# Varying an antibody Fv against a cupin

The target was a cupin from Alphaproteobacteria.

Target sequence, possibly one domain of the protein: MSTKLDKKTSDLAAERKIASHKILLENDEMIVTHWVFKPGEQTGWHLHEMDYMPIQLSEGKLMFEFPDGSTNEIDYVPRTASIIKAPLEHNAINTSNMDVIALEIEFKK

Starting heavy chain (HC) and light chain (LC), each numbered sequentially: VH: DVQLQESGPGLVKPSQSLSLTCSVTGYSSSKPLTLSWIRQFPGNKLEWMGYILGSGRTVFNPSLKSRFSITRDTSKNQFFLKLNSVTTEDTATYYCTRVYGPSWYLDFWGQGTSVTVSS VL: DIQLTQTTSSLSASLGDRVTISCRASQDIGEVLNWYQQKPDGTVKLLIYYTDRLHSGVPSRFTASGSGRDYSLAISNLEQEDIATYFCQQTQYFPFTFGGGTKLEIK

Structure prediction before any mutation:
Amino acid sequence: MSTKLDKKTSDLAAERKIASHKILLENDEMIVTHWVFKPGEQTGWHLHEMDYMPIQLSEGKLMFEFPDGSTNEIDYVPRTASIIKAPLEHNAINTSNMDVIALEIEFKK
Amino acid sequence: DVQLQESGPGLVKPSQSLSLTCSVTGYSSSKPLTLSWIRQFPGNKLEWMGYILGSGRTVFNPSLKSRFSITRDTSKNQFFLKLNSVTTEDTATYYCTRVYGPSWYLDFWGQGTSVTVSS
Amino acid sequence: DIQLTQTTSSLSASLGDRVTISCRASQDIGEVLNWYQQKPDGTVKLLIYYTDRLHSGVPSRFTASGSGRDYSLAISNLEQEDIATYFCQQTQYFPFTFGGGTKLEIK
């Protein structure tokens, strides 16, 4: 289902709490950020300017919203990693009833 | 390096619209970036006004609600602020800034442009 | 909205001193707190992001710390170029908000 959210998505994004996040490591090559989403929390609409690797550390669900109005819901499976190419603009929301935990490794090169 | 430069009229009459331009250099117009507008009132108070993403999607400070819009012209690498129905309370120095998402810090700022709202 | 309070609005110090500027949030902001320097000519630069991380090109005499509601910026070995107003900013909650600023003067 690519369009679960209506035209009010940007207004709702402004009302949701941004998930807790902390930079664990940053050097000339990468940034490693730890994210903890409580139920209903979001990243907020943002632009990834660097290629990155999300690593799923928990179970739960994130719903991703995209500029064309489509959505993609991902069931989190611990120790799952992927590579995502920049640029990517989206918002991510924890739609589950549990904390969702991820690492995000951004590559500066 | 990314460089940002604000421009526009320094004086606007009450009830009219304020229009400002942010010109971006040192950054390819084919690459998306997130741009924010910040204003600083007399007395130094800073207010985040909102940001615009590569797609044209915007997120605004609720205090500005329906009065405020941000748009862009990708062919000229320019971003625009429009604030409608201005009052003397909109007198401020206006800055455009680059936002580093997803961490939300403002790593490059323009020089700022002063706007006075007065009859 | 999250209020950030910088209780000291202005501060005088001597060259070579160490000063500390405080920022207190109206609630826990999870260490998502940035510091900016505004020079007298109005130019603004990012100093610190994520509570304690130095932005590229910022001298190591700038340090910062904090957690929960309480944050601080320290400037060691004050130099003439440090004459500026310093603002904290939180980005944990929309709308993003700034502290009222602390103006530093060298006597």
């Amino acid at each position: 289902m690519s369009t679960k959210l209506d035209k009010k998505t940007s207004d709702l994004a402004a009302e949701r709490k941004i998930a807790s996040h902390k930079i664990l490591l940053e050097n000339d090559e990468m940034i490693v950020t730890h994210w903890v989403f409580k139920p209903g929390e979001q990243t907020g609409w943002h632009l990834h300017e660097m290629d990155y690797m999300p690593i799923q550390l928990s179970e739960g669900k994130l719903m991703f919203e995209f500029p064309d109005g489509s959505t993609n819901e991902i069931d989190y499976v611990p120790r799952t990693a992927s590579i995502i190419k920049a640029p990517l603009e989206h918002n991510a929301i924890n739609t589950s009833n549990m904390d969702v935990i991820a690492l995000e490794i951004e590559f500066k090169k | 390096d990314v460089q940002l430069q604000e421009s526009g009229p320094g004086l606007v009459k009450p009830s009219q619209s304020l229009s400002l331009t942010c010109s971006v250099t040192g950054y390819s117009s084919s690459k998306p970036l997130t741009l924010s507008w910040i204003r600083q009132f007399p007395g130094n108070k800073l207010e985040w006004m909102g940001y615009i993403l590569g797609s044209g999607r915007t997120v605004f400070n609720p205090s500005l609600k329906s009065r405020f819009s941000i748009t862009r012209d990708t062919s000229k690498n320019q971003f625009f602020l429009k604030l409608n129905s201005v009052t003397t309370e909109d007198t401020a120095t206006y800055y455009c800034t680059r936002v580093y998402g997803p961490s939300w810090y403002l790593d490059f700022w323009g020089q700022g442009t002063s706007v006075t709202v007065s009859s | 909205d999250i209020q950030l309070t910088q209780t000291t609005s202005s501060l005088s110090a001597s060259l070579g001193d160490r000063v500390t500027i405080s920022c207190r949030a109206s609630q826990d902001i999870g260490e998502v707190l940035n510091w900016y320097q505004q020079k007298p000519d109005g130019t603004v630069k990012l100093l610190i992001y994520y509570t304690d991380r130095l932005h590229s090109g910022v001298p190591s005499r700038f340090t910062a710390s904090g957690s929960g509601r309480d944050y601080s910026l320290a400037i060691s070995n004050l130099e003439q170029e440090d004459i500026a107003t310093y603002f904290c900013q939180q980005t944990q909650y929309f709308p993003f908000t700034f502290g009222g600023g602390t103006k530093l003067e060298i006597k």

All structures and outcomes here come from computed predictions of the interface, with no affinities measured.

## CDR-H2 and CDR-L3

HC L53N, in CDR-H2, reduced predicted binding relative to the starting design, which remained the reference. Leucine had packed against target W45, H46 and E89. Asparagine hydrogen-bonded to E89 and touched target L47, with the antibody in a different pose. The polar bond apparently could not replace nonpolar contact with the two rings.

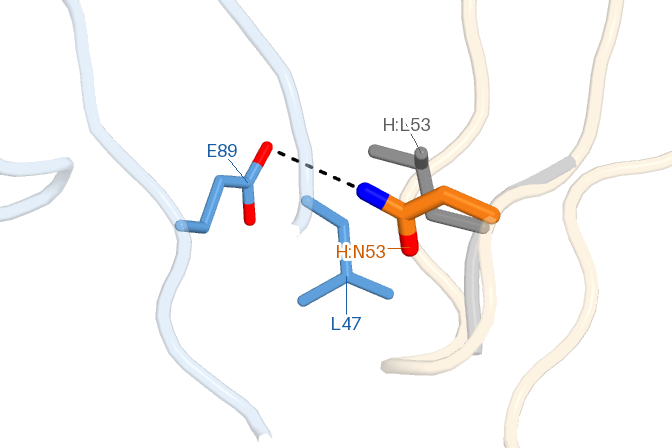
HC L53N near target L47 and E89, with the old binder overlaid on the new pose, the old side chain gray, the new one orange and target residues blue. The close-ups each come from a single predicted structure, whose polar contacts are dashed; the text goes by what most predictions agree on, which may be fewer bonds.

HC S55R/T58S with LC F94H gave much lower predicted affinity. In CDR-H2, arginine kept the contact with target P67 and the backbone hydrogen bond to target E89, but lost serine's additional bond to E89. HC S58 gained a backbone bond to target S10, while LC H94 in CDR-L3 met target A14 and I18 as phenylalanine had. The lost bond or the more polar ring beside I18 may have hurt, but neither was tested alone.

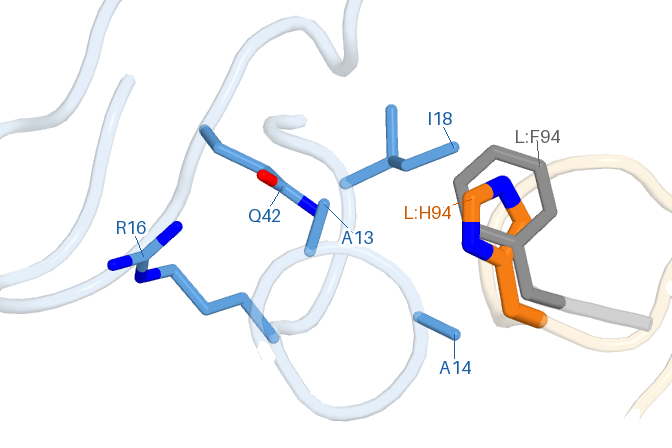
LC F94H with target A13, A14, R16, I18 and Q42.

With LC Y93M, in CDR-L3, predicted binding was essentially unchanged, and the reference stayed. Tyrosine had rested against target K17, whereas methionine found no lasting partner. Elsewhere, HC Y51 gained packing on target W45. The K17 contact seemed dispensable.

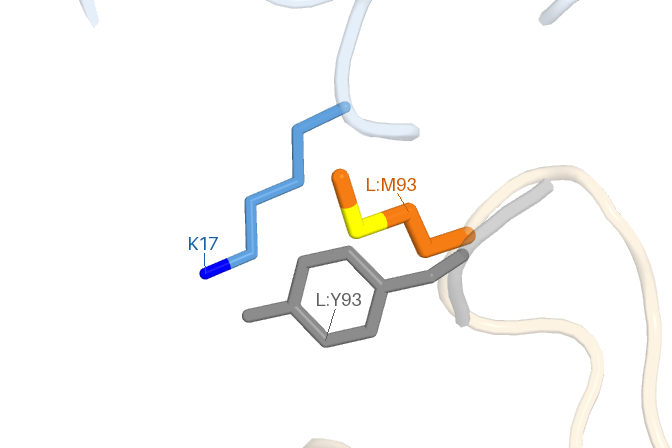
LC Y93M beside target K17.

## The heavy chain around target W45, L47 and P87

Predicted affinity was lower for HC P32E, in CDR-H1. Proline had lain against target L47 and P87, and glutamate kept only P87. Although HC Y100 gained contact with target I31, a charged side chain was probably a poor cover for this nonpolar patch.

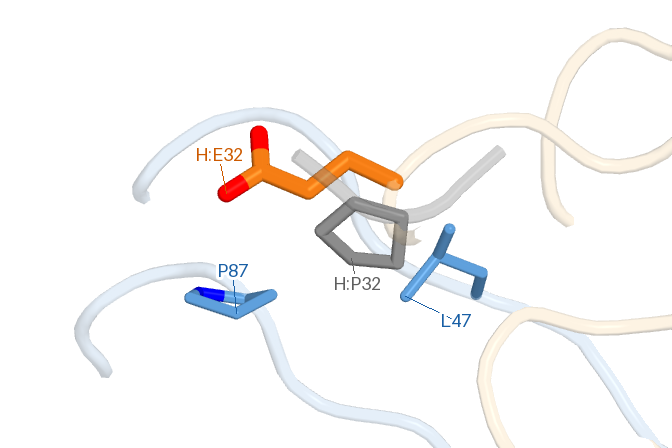
HC P32E with target L47 and P87.

The nearby mutation HC T34S left predicted binding about the same and was not kept. Both residues only grazed target L47, so removing threonine's methyl group had little to disturb.

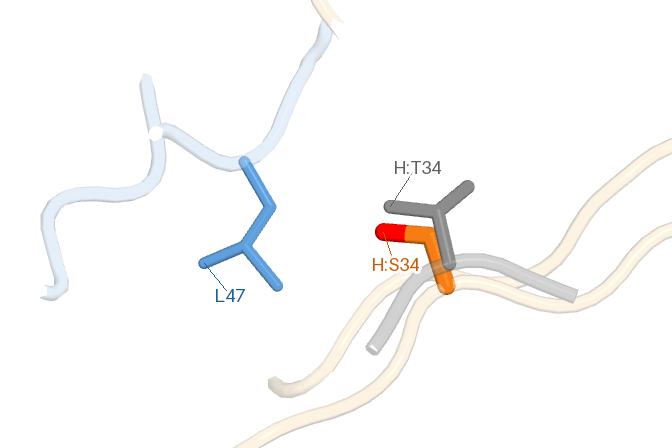
HC T34S near target L47.

HC Y51R, in CDR-H2, lowered predicted affinity. Arginine hydrogen-bonded to the backbone of target W45 just as tyrosine had, so the contacts did not explain the drop. A rigid, neutral ring may suit the site better than a flexible, charged chain.

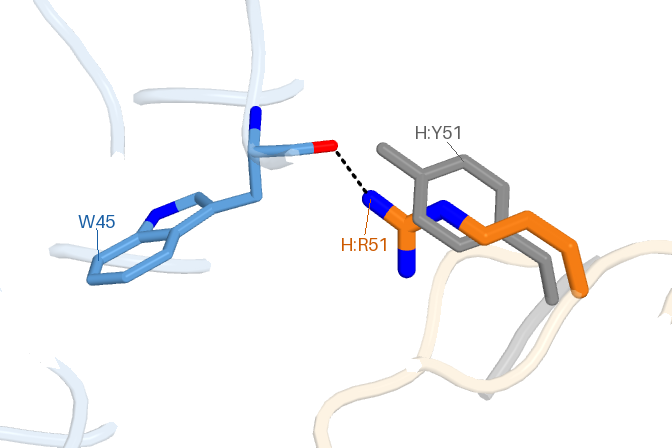
HC Y51R beside target W45.

HC G54L improved predicted binding and became the reference. Glycine in this CDR-H2 position had offered only a backbone hydrogen bond to target E89. Leucine preserved it and added packing against target L47 and P87. The gain plausibly came from burying more nonpolar surface without giving up an existing interaction.

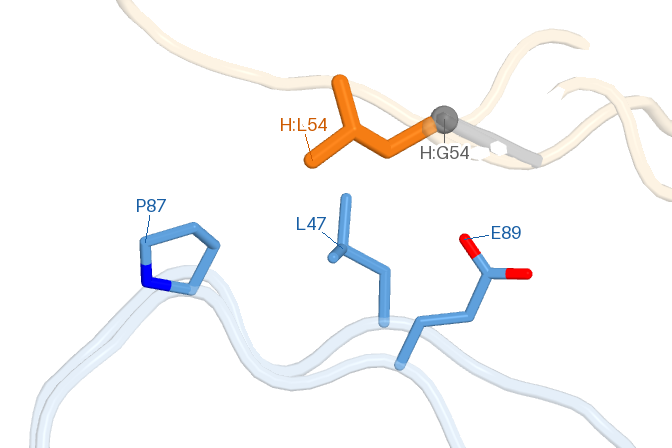
HC G54L with target L47, P87 and E89.

## CDR-L2 and the target strand around K22

Adding LC Y50D raised predicted affinity, and this variant became the reference. The CDR-L2 tyrosine had leaned on target H21 and K22. Aspartate packed against K22 and I23, made a backbone hydrogen bond with K22 and bonded to the backbone of I23. A short polar residue may fit this strand more closely, and its charge could complement the lysine, though it formed no salt bridge.

The change also reached farther. HC V59, HC K65 and LC D1 gained contacts with target A13, L12 and E15, respectively, while HC W104 lost those with target T43 and G44.

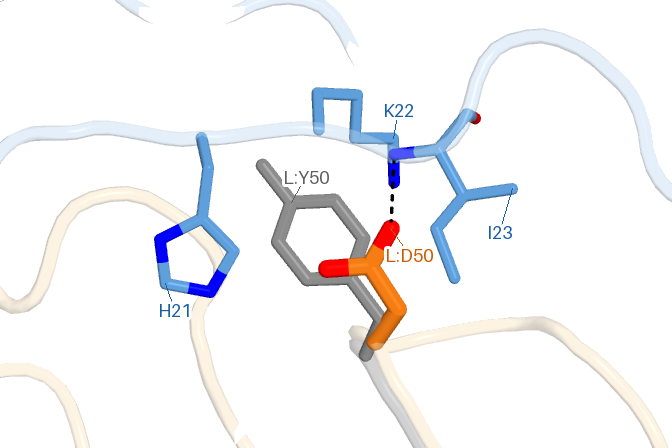
LC Y50D with target H21, K22 and I23.

## Heavy-chain contacts from target T9 to E89

HC T58I made no clear difference to predicted binding and was not retained. The CDR-H2 threonine had paired backbone to backbone with target T9 and D11, whereas isoleucine packed on target S10. HC F60 and Y100 gained packing and HC K65 lost it, so the exchanges may have balanced out.

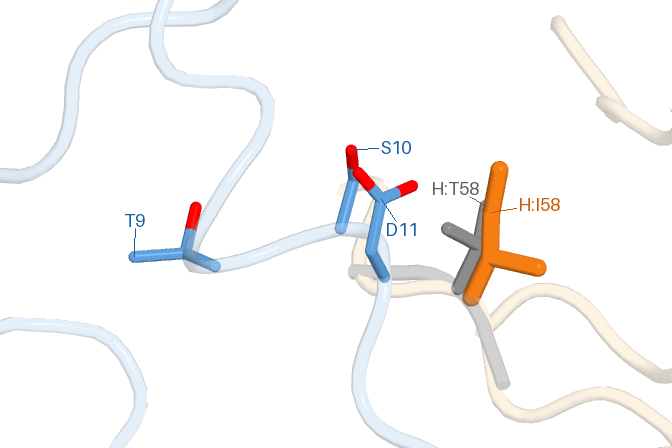
HC T58I with target T9, S10 and D11.

Predicted binding was sharply reduced by HC L53S. Serine hydrogen-bonded to target E89 but gave up leucine's packing on W45, H46 and E89. HC W104 recovered its contacts with target T43 and G44, but other interactions disappeared, including the salt bridge from HC R57 to target D11. As with asparagine, a polar group seemed a poor substitute for nonpolar bulk.

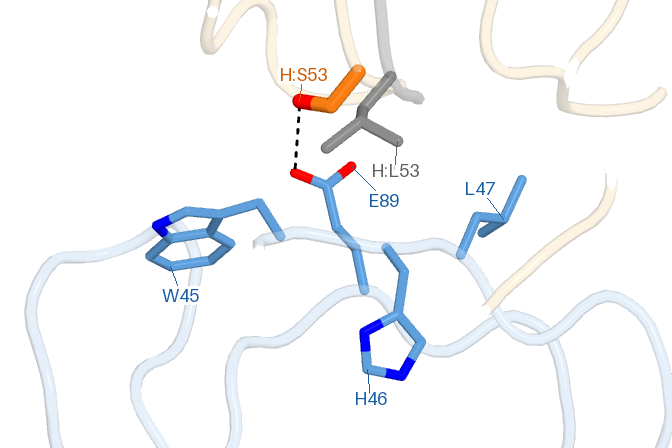
HC L53S with target W45, H46, L47 and E89.

HC P32E, tried on the current reference, left predicted binding roughly unchanged and was not adopted. Glutamate only brushed target L47, E49 and P87, and HC Y27 lost its hydrogen bond to E49. The same mutation had been harmful earlier. HC L54 now also covered L47 and P87, which may have made proline less necessary.

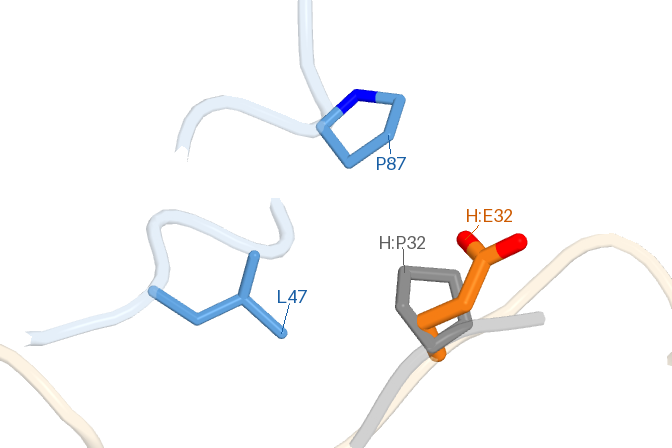
HC P32E beside target L47 and P87.

## CDR-H3 and the target face around H46

HC Y100F/P102T with LC D50Y gave lower predicted affinity. In CDR-H3, phenylalanine still packed on target I31 and M50 but lacked the hydroxyl that had bonded to target E106. Threonine kept proline's contacts with target W35 and H46 but lost H48. The restored LC tyrosine bonded to the backbone of target H21 instead of K22 and I23, and HC F60 lost its backbone pairing with target D11 and A13. Because the reversion undid an earlier gain, the cost of the CDR-H3 mutations remained uncertain.

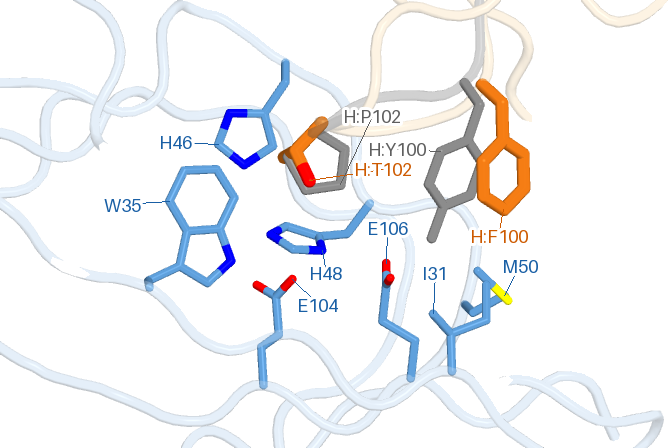
HC P102T and Y100F with target I31, W35, H46, H48, M50, E104 and E106.

HC F60G/S103H/W104Y improved predicted binding, and all three mutations entered the reference. In CDR-H3, HC S103 had hardly reached target H21, whereas histidine packed against target I23 and T33 and hydrogen-bonded to T33. Tyrosine kept tryptophan's packing on target I18 and H46, lost that on W45, and bonded to the backbone of T43, G44 and W45. In CDR-H2, glycine preserved the backbone pairing with target D11 and A13. The new CDR-H3 interactions offered a plausible explanation, but no mutation could be credited individually.

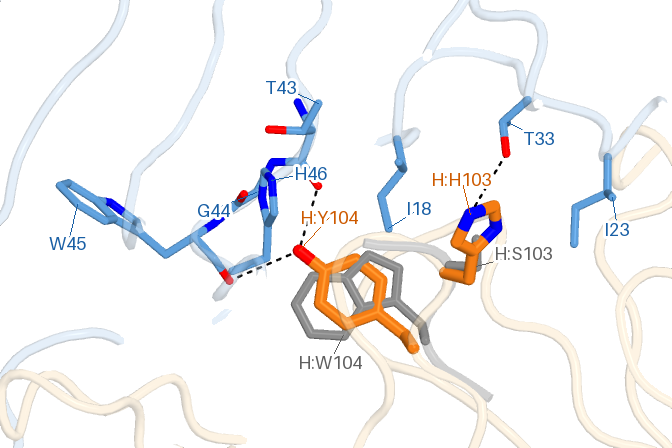
HC W104Y and S103H with target I18, I23, T33, T43, G44, W45 and H46.

## CDR-H2 and its CDR-H1 and CDR-L2 partners

Predicted binding was unchanged by HC G60L, so glycine stayed. Leucine paired with the backbone of target D11 and A13, as glycine and phenylalanine had. This position appeared to work through its main chain, with little regard for side-chain size.

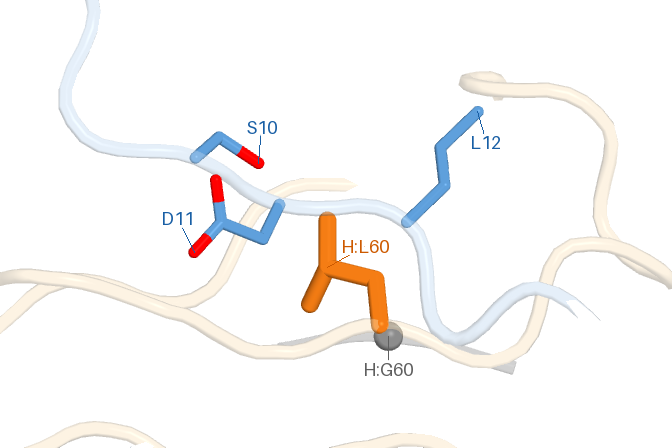
HC G60L near target S10, D11 and L12.

HC Y51M brought a large fall in predicted affinity. Methionine lacked tyrosine's hydroxyl, lost the hydrogen bond to the backbone of target W45 and scarcely touched that residue. The pose shifted, and the bond from HC H103 to target T33 was among the other losses. Together with the arginine variant, this suggested that both the hydrogen bond and the ring presenting it mattered.

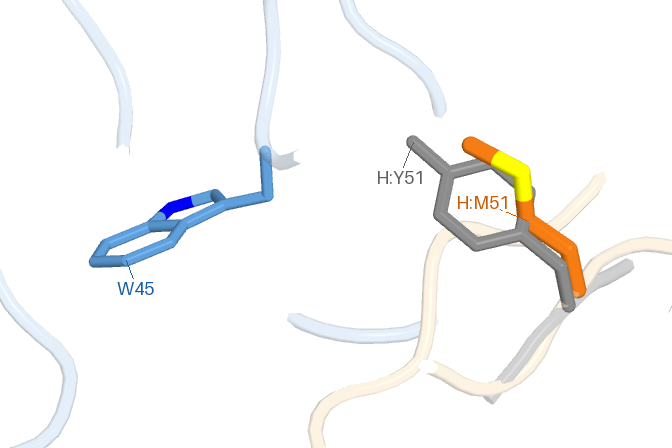
HC Y51M beside target W45.

For HC T34I/L53F with LC D52E, predicted binding was greatly reduced. Isoleucine packed on target L47, phenylalanine met the same target W45, H46 and E89 as leucine, and the CDR-L2 glutamate kept aspartate's salt bridge to target K22. The losses lay elsewhere: HC Y51, R57 and P62 lost their interactions with target W45, D11 and A13, respectively. The larger side chains may have displaced their neighbors, though the responsible mutation was not isolated.

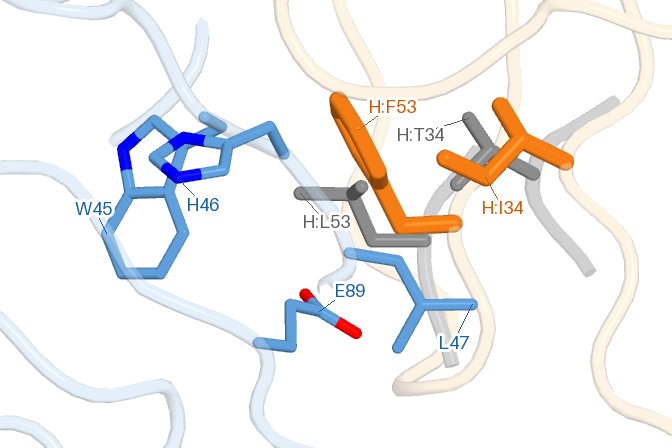
HC L53F and T34I with target W45, H46, L47 and E89.

## The whole interface

The best design carried HC G54L/F60G/S103H/W104Y and LC Y50D. Its predicted binding was greatly improved over the start, and its interface was modelled with confidence.

Final sequences: VH: DVQLQESGPGLVKPSQSLSLTCSVTGYSSSKPLTLSWIRQFPGNKLEWMGYILLSGRTVGNPSLKSRFSITRDTSKNQFFLKLNSVTTEDTATYYCTRVYGPHYYLDFWGQGTSVTVSS VL: DIQLTQTTSSLSASLGDRVTISCRASQDIGEVLNWYQQKPDGTVKLLIYDTDRLHSGVPSRFTASGSGRDYSLAISNLEQEDIATYFCQQTQYFPFTFGGGTKLEIK

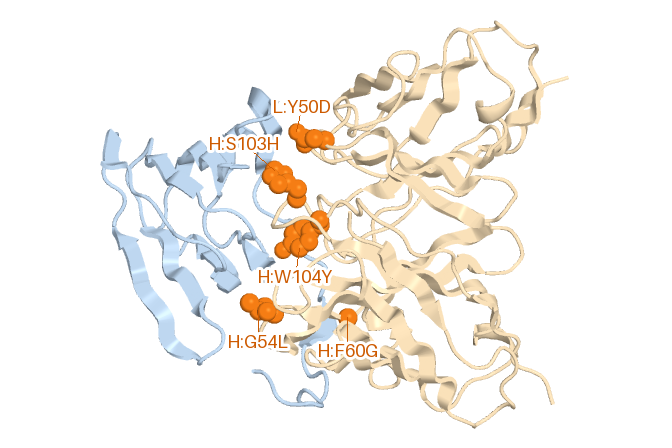
The final complex, with the target pale blue, the binder pale orange and the side chains that differ from the start as orange spheres.

The predictions favored nonpolar cover of target W45, H46, L47 and P87 by leucines at HC 53 and 54, with tyrosine at HC 51 bonding to the W45 backbone. Along target K22 and I23, they preferred aspartate to tyrosine at LC 50. In CDR-H3, they favored HC H103 and Y104, tested only together and with HC F60G, for their combination of packing and hydrogen bonding.

The best model also retained HC S55 on target E89, HC Y100 on E106, HC P102 against W35, H46 and H48, and LC F94 against I18. Its salt bridges joined HC R57 to target D11, HC R98 to E49, and LC E31 and D52 to K22. None of these residues was varied alone.

HC 34, 58 and 60 and LC 93 tolerated the single mutations tried, while glutamate at HC 32 was neutral at best. The predictions argued against small polar residues at HC 53, against arginine or methionine at HC 51, and against adding bulk at several positions at once where it might disturb neighboring contacts.